Scientist: The target is a DUF4936 domain-containing protein from Pseudomonadota: MTVRIDYFVYYRIEAGREAELLAALATMQASLHAATGIAGRVRRRLDDPSTWMESYEGVSDQYEFEIELGSHAFRHGLYELLAEGSRRHMERFRAPG

The starting nanobody is: QLQLVESGGGLVQAGGSMRLSCAASGTDPNVMMGWHRQAPGKQRELVAKIWGSLTYVDDSVKGRFTISRDNTKNTVYLQMNSLKVEDTAVYYCAARDLNFGNRKYWGQGTQVTVSS

The two are predicted to dock like this:
């Protein structure tokens, strides 16, 4: 029995730091993929372009993935890029079926 | 207001060890703290950082430097072993209060000089 979990992580970034964020996400998601086998994606919120979202789909080892996600986000400087008052919010969804 | 007080710098011979301390006052101990250094003519660079149980040490000093935290004293330490002349720099303690908008604080800096 394999339970698959999809992760969506979102937060706000100050205007003008978009290129810095994209560079950090590229290195972080490559490193995370090498460690976990899970590819990440990036999206911007349509109605609020200051809000960005990472997604990681099809995770089977929840405990290990959440540790790696947090560790890699810390190591690659993603917390330093947050807008004032913002936090990295995480939502977890089970795959249908 | 967060205040950072650094101590422990000085002169040391190559191959030696030194520990830097950074005491934080006036804030919640759950902040990201770390060390940067700046050698003459070079840009300030991250050396190590700590947040809760997470630590990071730059590859250039990995295996020689260790960062740790004493939450009872709200103090962060940088243990520097097997020091090289290339480690000579001003070392700065830094902190970020992620609960109050990514606000960054710097210490005054402490000189570390490694002689051959």
């Amino acid at each position: 029995m394999t339970v698959r979990i999809d992760y969506f992580v979102y937060y706000r970034i100050e205007a003008g730091r978009e290129a810095e964020l994209l560079a950090a996400l590229a290195t972080m998601q490559a490193s995370l993929h090498a460690a976990t086998g899970i590819a990440g994606r990036v999206r911007r919120r349509l109605d609020d372009p200051s809000t960005w979202m990472e997604s990681y789909e099809g995770v089977s080892d929840q405990y290990e993935f959440e540790i790696e996600l947090g560790s890699h986000a810390f190591r690659h400087g993603l917390y330093e890029l947050l807008a004032e008052g913002s936090r990295r919010h995480m939502e977890r969804f089970r795959a249908p079926g | 207001q967060l205040q950072l007080v650094e101590s422990g710098g000085g002169l040391v011979q190559a191959g030696g060890s030194m520990r830097l301390s950074c005491a934080a006052s006036g804030t919640d101990p759950n902040v990201m703290m770390g060390w940067h250094r700046q050698a003459p003519g070079k840009q300030r660079e991250l050396v190590a950082k700590i947040w809760g149980s997470l630590t990071y040490v730059d590859d250039s000093v990995k295996g020689r430097f260790t960062i740790s935290r004493d939450n009872t004293k709200n103090t962060v330490y940088l243990q520097m072993n097997s020091l090289k002349v290339e480690d000579t720099a001003v070392y700065y303690c830094a902190a970020r209060d992620l609960n109050f908008g990514n606000r960054k604080y710097w210490g005054q800096g402490t000189q570390v000089t490694v002689s051959s």

Colleague: All structures and binding outcomes here are computed predictions, untested by experiment.

Scientist: Numbering each chain sequentially, what does Lys49→Val/Tyr56→Met do to the binder?

Colleague: In CDR2, Lys49 forms a salt bridge with target Glu80, lies against target Phe74 and hydrogen-bonds to its backbone. Tyr56 contacts target Phe74 and Arg75. Predicted binding is much weaker, with no reliable pose. Valine cannot replace lysine's polar interactions, though either mutation could contribute.

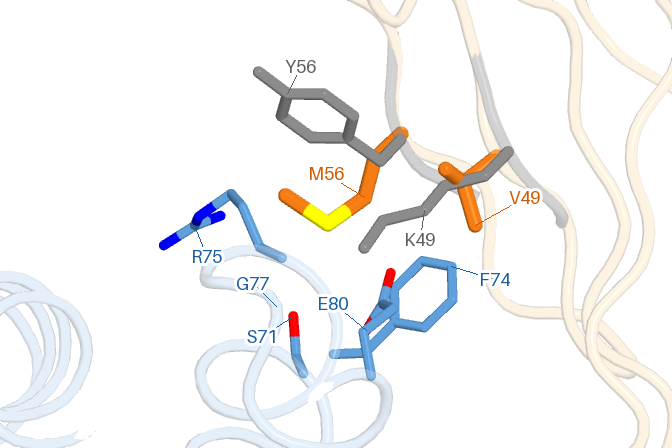
Lys49→Val/Tyr56→Met overlaid on the parent's pose near target Phe74, Arg75 and Glu80, with old side chains gray, new ones orange and target residues blue. The close-ups each come from a single predicted structure, whose polar contacts are dashed; some don't hold up in repeat predictions, and the text doesn't count them.

Scientist: What about Met32→Tyr/Leu54→Tyr/Tyr56→Trp?

Colleague: All three positions touch target Phe74. CDR1's Met32 also meets target Glu80, and CDR2's Leu54 meets target Ser71. Predicted binding is weaker and the placement uncertain. Three larger aromatics may crowd this helical surface.

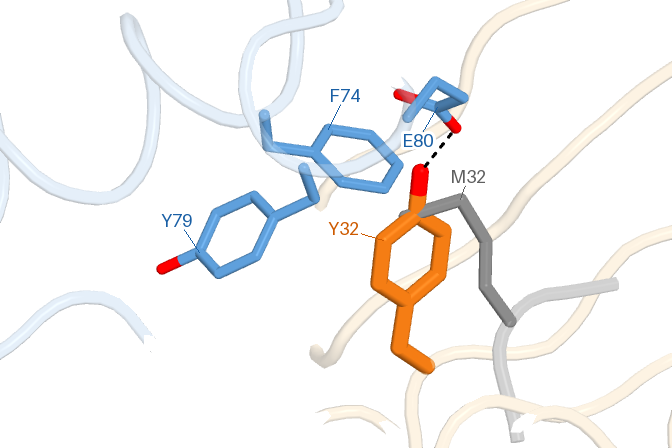
Met32→Tyr beside target Phe74, Tyr79 and Glu80.

Scientist: And Lys49→Ser/Gly101→Ile?

Colleague: Lys49 holds target Phe74 and Glu80, while Gly101 in CDR3 grazes target Glu84 and Gly85. Predicted binding falls sharply, leaving no dependable pose. Serine is short and uncharged, so losing the salt bridge is a plausible cause.

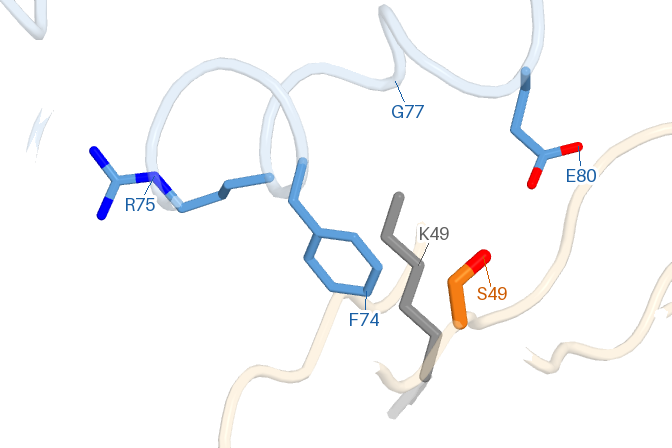
Lys49→Ser near target Phe74 and Glu80.

Scientist: How does Tyr56→Pro/Arg96→Ser/Phe100→Tyr fare?

Colleague: Tyr56 rests on target Phe74 and Arg75. In CDR3, Arg96 contacts target Glu80 and Phe100 brushes target Glu84. Binding is predicted to be far weaker, and the binder cannot be placed reliably. Proline may distort the backbone, while serine may give up packing.

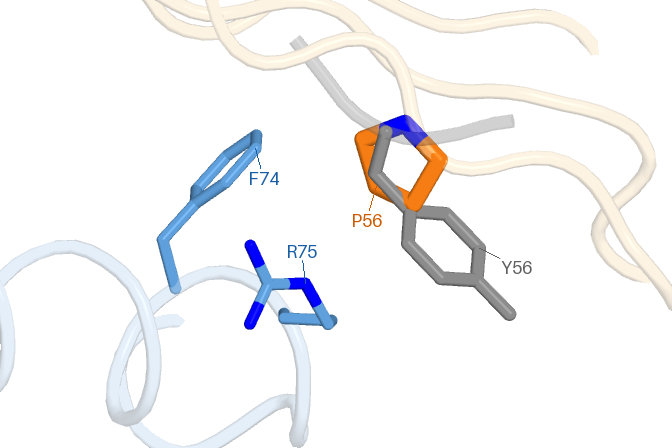
Tyr56→Pro beside target Phe74 and Arg75.

Scientist: What happens with Lys49→Thr/Leu54→Asp/Arg96→Lys?

Colleague: Lys49 and Arg96 both meet target Glu80, and Leu54 covers target Ser71 and Phe74. Predicted binding is much weaker, without a trustworthy pose. Removing the salt bridge and putting a carboxylate beside an aromatic ring could both hurt.

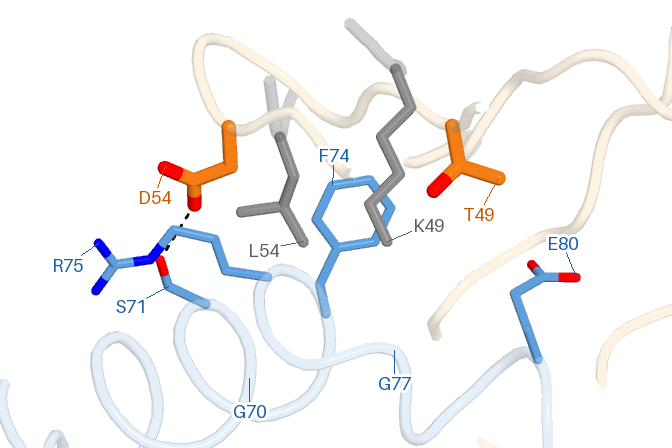
Lys49→Thr/Leu54→Asp near target Ser71, Phe74 and Glu80.

Scientist: And Ser53→Gly/Arg96→Leu/Asn99→Gly?

Colleague: Ser53 in CDR2 and Asn99 in CDR3 have no consistent target contact, while Arg96 leans on target Glu80. Predicted binding is stronger, making this the parent. Leu96 meets target Tyr79 as well as Glu80, and binder Asn102 gains hydrogen bonds to the backbone of target Ala83 and Ser86. Leucine probably suits the aromatic ring, but the glycines might also help the loops settle.

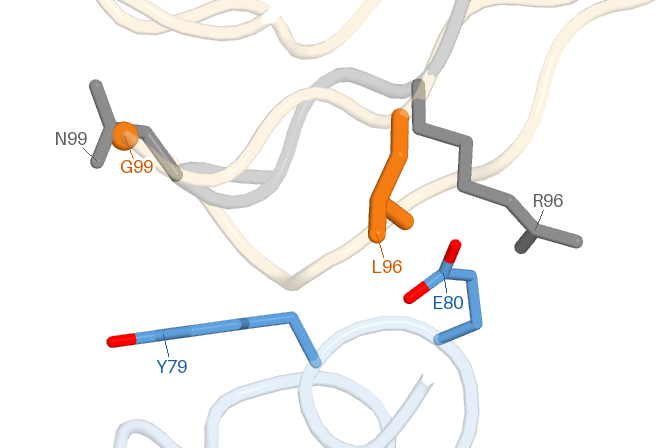
Arg96→Leu/Asn99→Gly with target Tyr79 and Glu80.

Scientist: What does Met32→Ile/Phe100→Ala/Lys104→Arg do?

Colleague: Met32 now touches target Phe74 and Tyr79, and Phe100 has no lasting contact. Lys104 in CDR3 hydrogen-bonds to target Glu80's backbone, near the similarly charged target Arg17. Predicted binding strengthens, and all three mutations carry forward. Ile32 and Arg104 keep the same partners and Ala100 stays unengaged, so the contacts don't explain the gain.

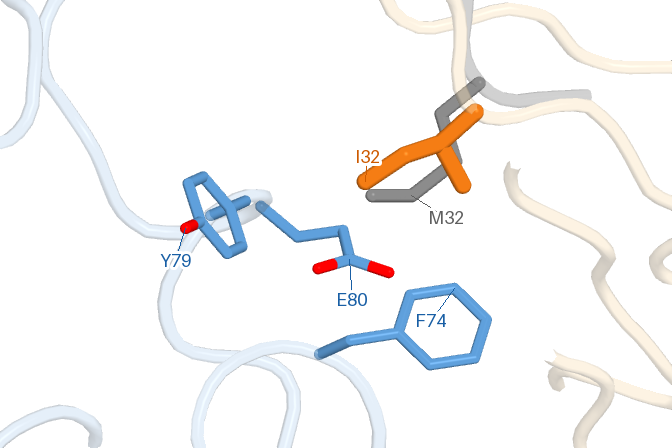
Met32→Ile beside target Phe74, Tyr79 and Glu80.

Scientist: How about Thr55→Tyr/Gly101→Ala?

Colleague: CDR2's Thr55 skims target Phe74, and Gly101 shares a backbone hydrogen bond with target Gly85. Predicted binding is about the same, so the parent stays. Tyr55 remains peripheral, while Ala101 keeps the bond and adds packing against Gly85.

Elsewhere, gains and losses may cancel. Binder Asn102 trades bonds to target Ala83 and Ser86 for one to Tyr79, binder Arg104 gains one to target Leu82, and binder Tyr56 loses its packing against target Phe74.

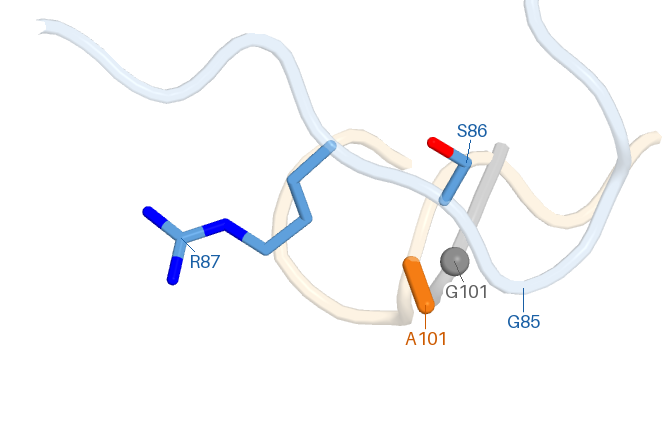
Gly101→Ala near target Gly85, Ser86 and Arg87.

Scientist: And Tyr56→Asp/Arg104→Met?

Colleague: Tyr56 lies against target Phe74, and Arg104 bonds to target Glu80's backbone. This design has far weaker predicted binding. Asp56 touches target Phe74 and Arg75, but Met104 disengages and binder Asn102 loses its bond to target Ala83. Methionine's side chain cannot donate a hydrogen bond, which may outweigh any relief of repulsion from target Arg17. Aspartate may also suit the ring poorly.

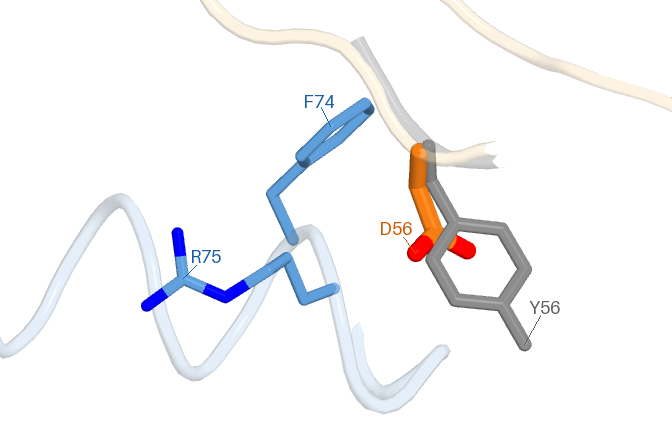
Tyr56→Asp beside target Phe74 and Arg75.

Scientist: What comes of Tyr56→Val/Asn102→Ser?

Colleague: Tyr56 contacts target Phe74. In CDR3, Asn102 touches target Leu82 and bonds to the backbone of target Ala83 and Ser86. Predicted binding is stronger, and this becomes the parent. Val56 reaches target Phe74 and Arg75, and Ser102 keeps the Leu82 and Ser86 interactions. Binder Lys49 adds packing against target Glu80, and binder Arg104 gains a bond to target Leu82's backbone. Smaller side chains may allow a closer fit, though neither mutation is tested alone.

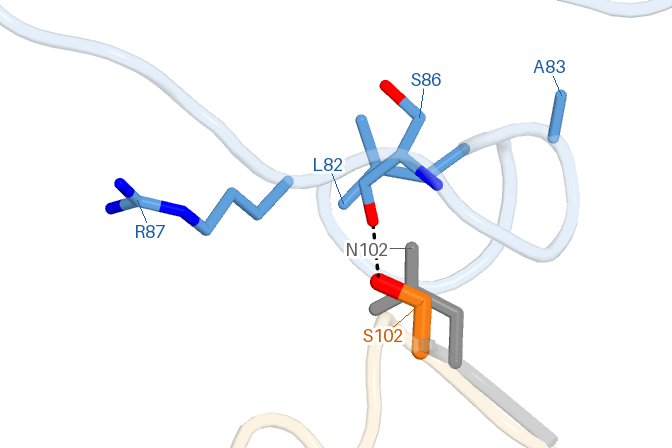
Asn102→Ser near target Leu82, Ala83 and Ser86.

Scientist: What about Lys49→Asn/Ile50→Tyr/Arg104→Tyr?

Colleague: Lys49 pairs with target Glu80, CDR2's Ile50 grazes target Phe74, and Arg104 hydrogen-bonds with target Glu80, Leu82 and Glu84. Predicted binding weakens greatly, and no reliable pose emerges. The design probably loses two polar anchors at once.

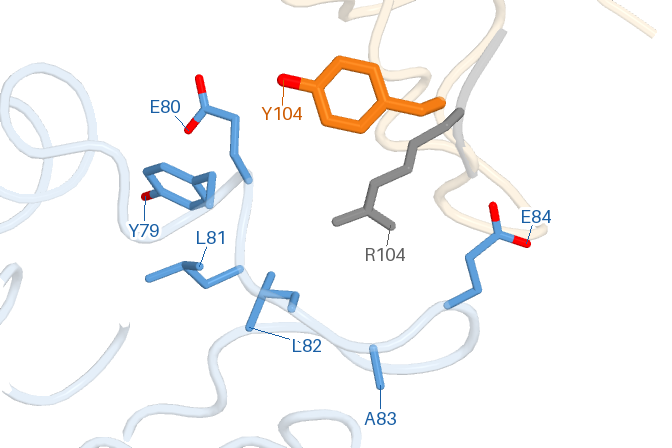
Arg104→Tyr overlaid on the parent's pose near target Glu80, Leu82 and Glu84.

Scientist: And Val56→Tyr/Gly101→Gln/Arg103→Lys?

Colleague: Val56 contacts target Phe74 and Arg75, Gly101 bonds to target Gly85, and CDR3's Arg103 just reaches target Glu84. Predicted binding is essentially unchanged, so the parent stays. Those contacts persist, with Gln101 adding packing against Gly85. The bond there joins two backbones, which may explain why several side chains are tolerated.

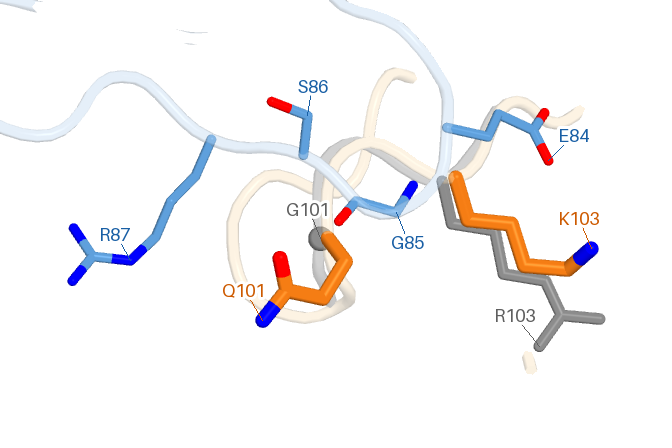
Gly101→Gln/Arg103→Lys near target Glu84 and Gly85.

Scientist: How does Pro29→Ile/Leu96→Ile/Ser102→Asn compare?

Colleague: Pro29 in CDR1 has no regular target contact, Leu96 meets target Tyr79 and Glu80, and Ser102 engages target Leu82 and Ser86. Predicted binding is weaker. Ile29 stays unengaged and Ile96 keeps both partners. Asn102 touches target Leu82 and Arg87, bonding to the backbone of target Tyr79 instead of Ser86. That switch may be costly, as might losing proline's rigidity.

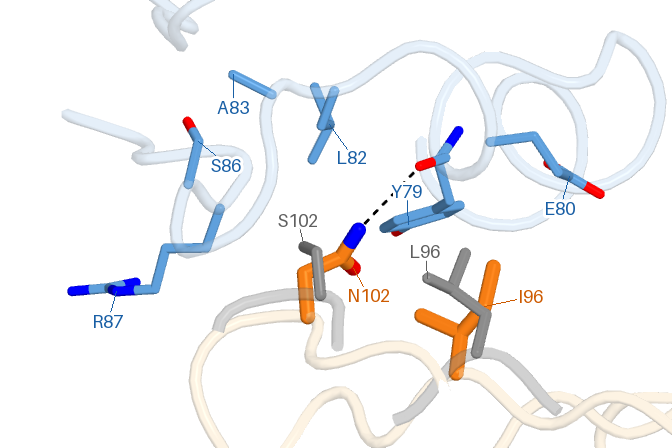
Leu96→Ile/Ser102→Asn with target Tyr79, Glu80, Leu82 and Ser86.

Scientist: What does Leu98→Phe/Ser102→Asn do?

Colleague: CDR3's Leu98 rests on target Tyr79, and Ser102 bonds to target Ser86. Predicted binding drops steeply. Phe98 still meets Tyr79, but binder Trp51 loses that contact and binder Lys49 loses its packing against target Glu80. Asn102 bonds to the backbone of target Tyr79 and Leu82 instead of Ser86. The larger residues may disturb the central packing, and a new salt bridge from binder Arg103 to target Glu84 doesn't compensate.

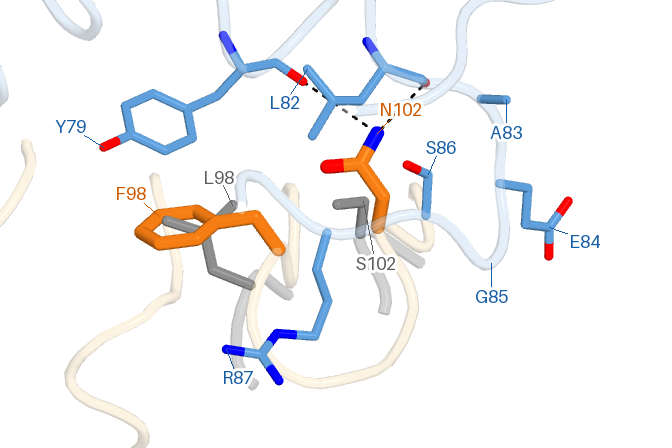
Leu98→Phe/Ser102→Asn near target Tyr79, Leu82 and Ser86.

Scientist: And Lys49→Ser/Leu54→Thr/Leu96→Tyr?

Colleague: Lys49 holds target Phe74 and Glu80, Leu54 meets target Ser71 and Phe74, and Leu96 meets target Tyr79 and Glu80. Much weaker binding is predicted, with the pose unresolved. Every replacement of Lys49 shares this result, suggesting its charge and reach matter, although other mutations always accompany it.

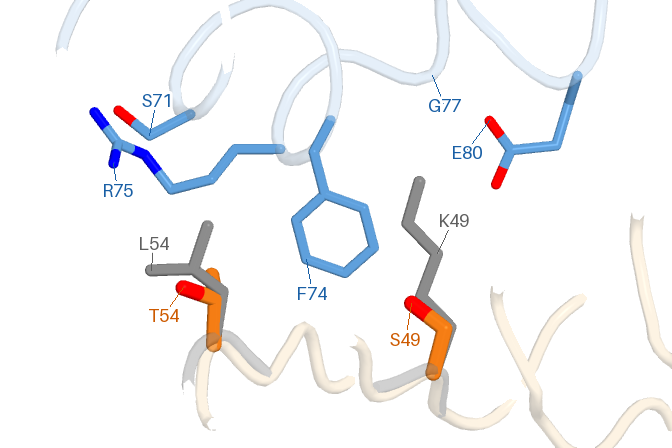
Lys49→Ser/Leu54→Thr overlaid on the parent's pose near target Ser71, Phe74 and Glu80.

Scientist: What about Trp51→Ile/Leu54→Phe/Val56→Tyr?

Colleague: These CDR2 residues surround target Phe74, with Trp51 also reaching target Tyr79. Predicted binding is far weaker. Phe54 and Tyr56 keep their positions' partners, but Ile51 reaches only Phe74. Since tyrosine at 56 is tolerated in other designs, the likelier causes are losing tryptophan's broad ring or crowding at 54.

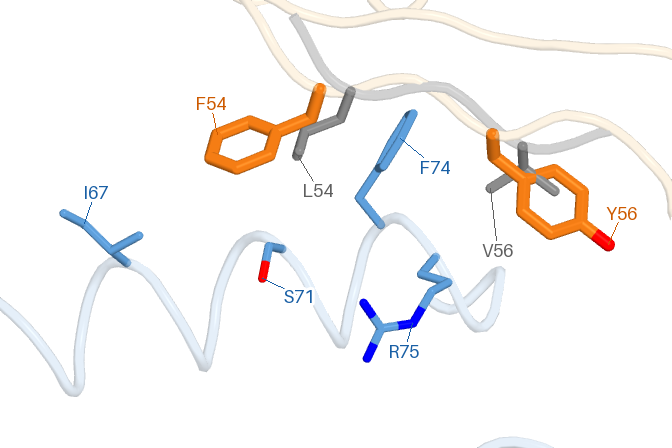
Leu54→Phe/Val56→Tyr beside target Ser71, Phe74 and Arg75.

Scientist: Which design is best overall?

Colleague: The one combining Met32→Ile/Ser53→Gly/Tyr56→Val/Arg96→Leu/Asn99→Gly/Phe100→Ala/Asn102→Ser/Lys104→Arg. Its interface is confidently modelled, and its predicted binding is much stronger than the starting nanobody's.

Its sequence is: QLQLVESGGGLVQAGGSMRLSCAASGTDPNVIMGWHRQAPGKQRELVAKIWGGLTVVDDSVKGRFTISRDNTKNTVYLQMNSLKVEDTAVYYCAALDLGAGSRRYWGQGTQVTVSS

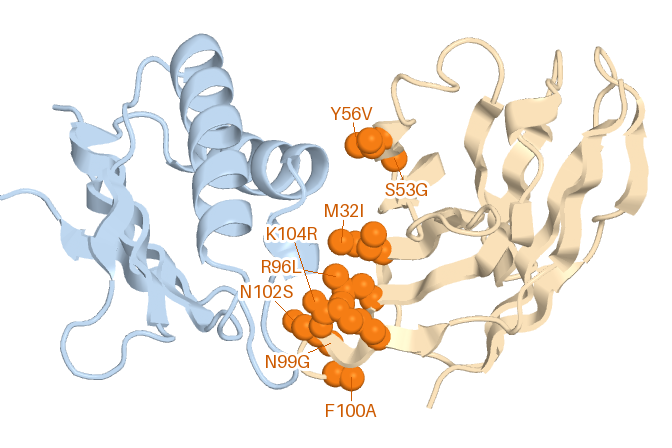
The final complex, with the target pale blue, the binder pale orange and side chains that differ from the start as orange spheres.

Scientist: So what does this target want from a binder?

Colleague: The predictions favor hydrophobic cover for target Phe74 and Tyr79: a broad Trp51 spanning both, surrounded by aliphatic side chains at binder positions 32, 54, 96 and 98, with valine or tyrosine at 56. They also favor Lys49 pairing with target Glu80, and Ser102 and Arg104 hydrogen-bonding to the target's backbone. Binder position 101 bonds through its own backbone and seems more tolerant.

Because the mutations come in groups, individual effects remain inferences. Still, the predictions argue against replacing Lys49 or Trp51, crowding the patch with more aromatics, putting aspartate at 54 or 56 or proline at 56, and giving up the long, basic hydrogen-bond donor at 104.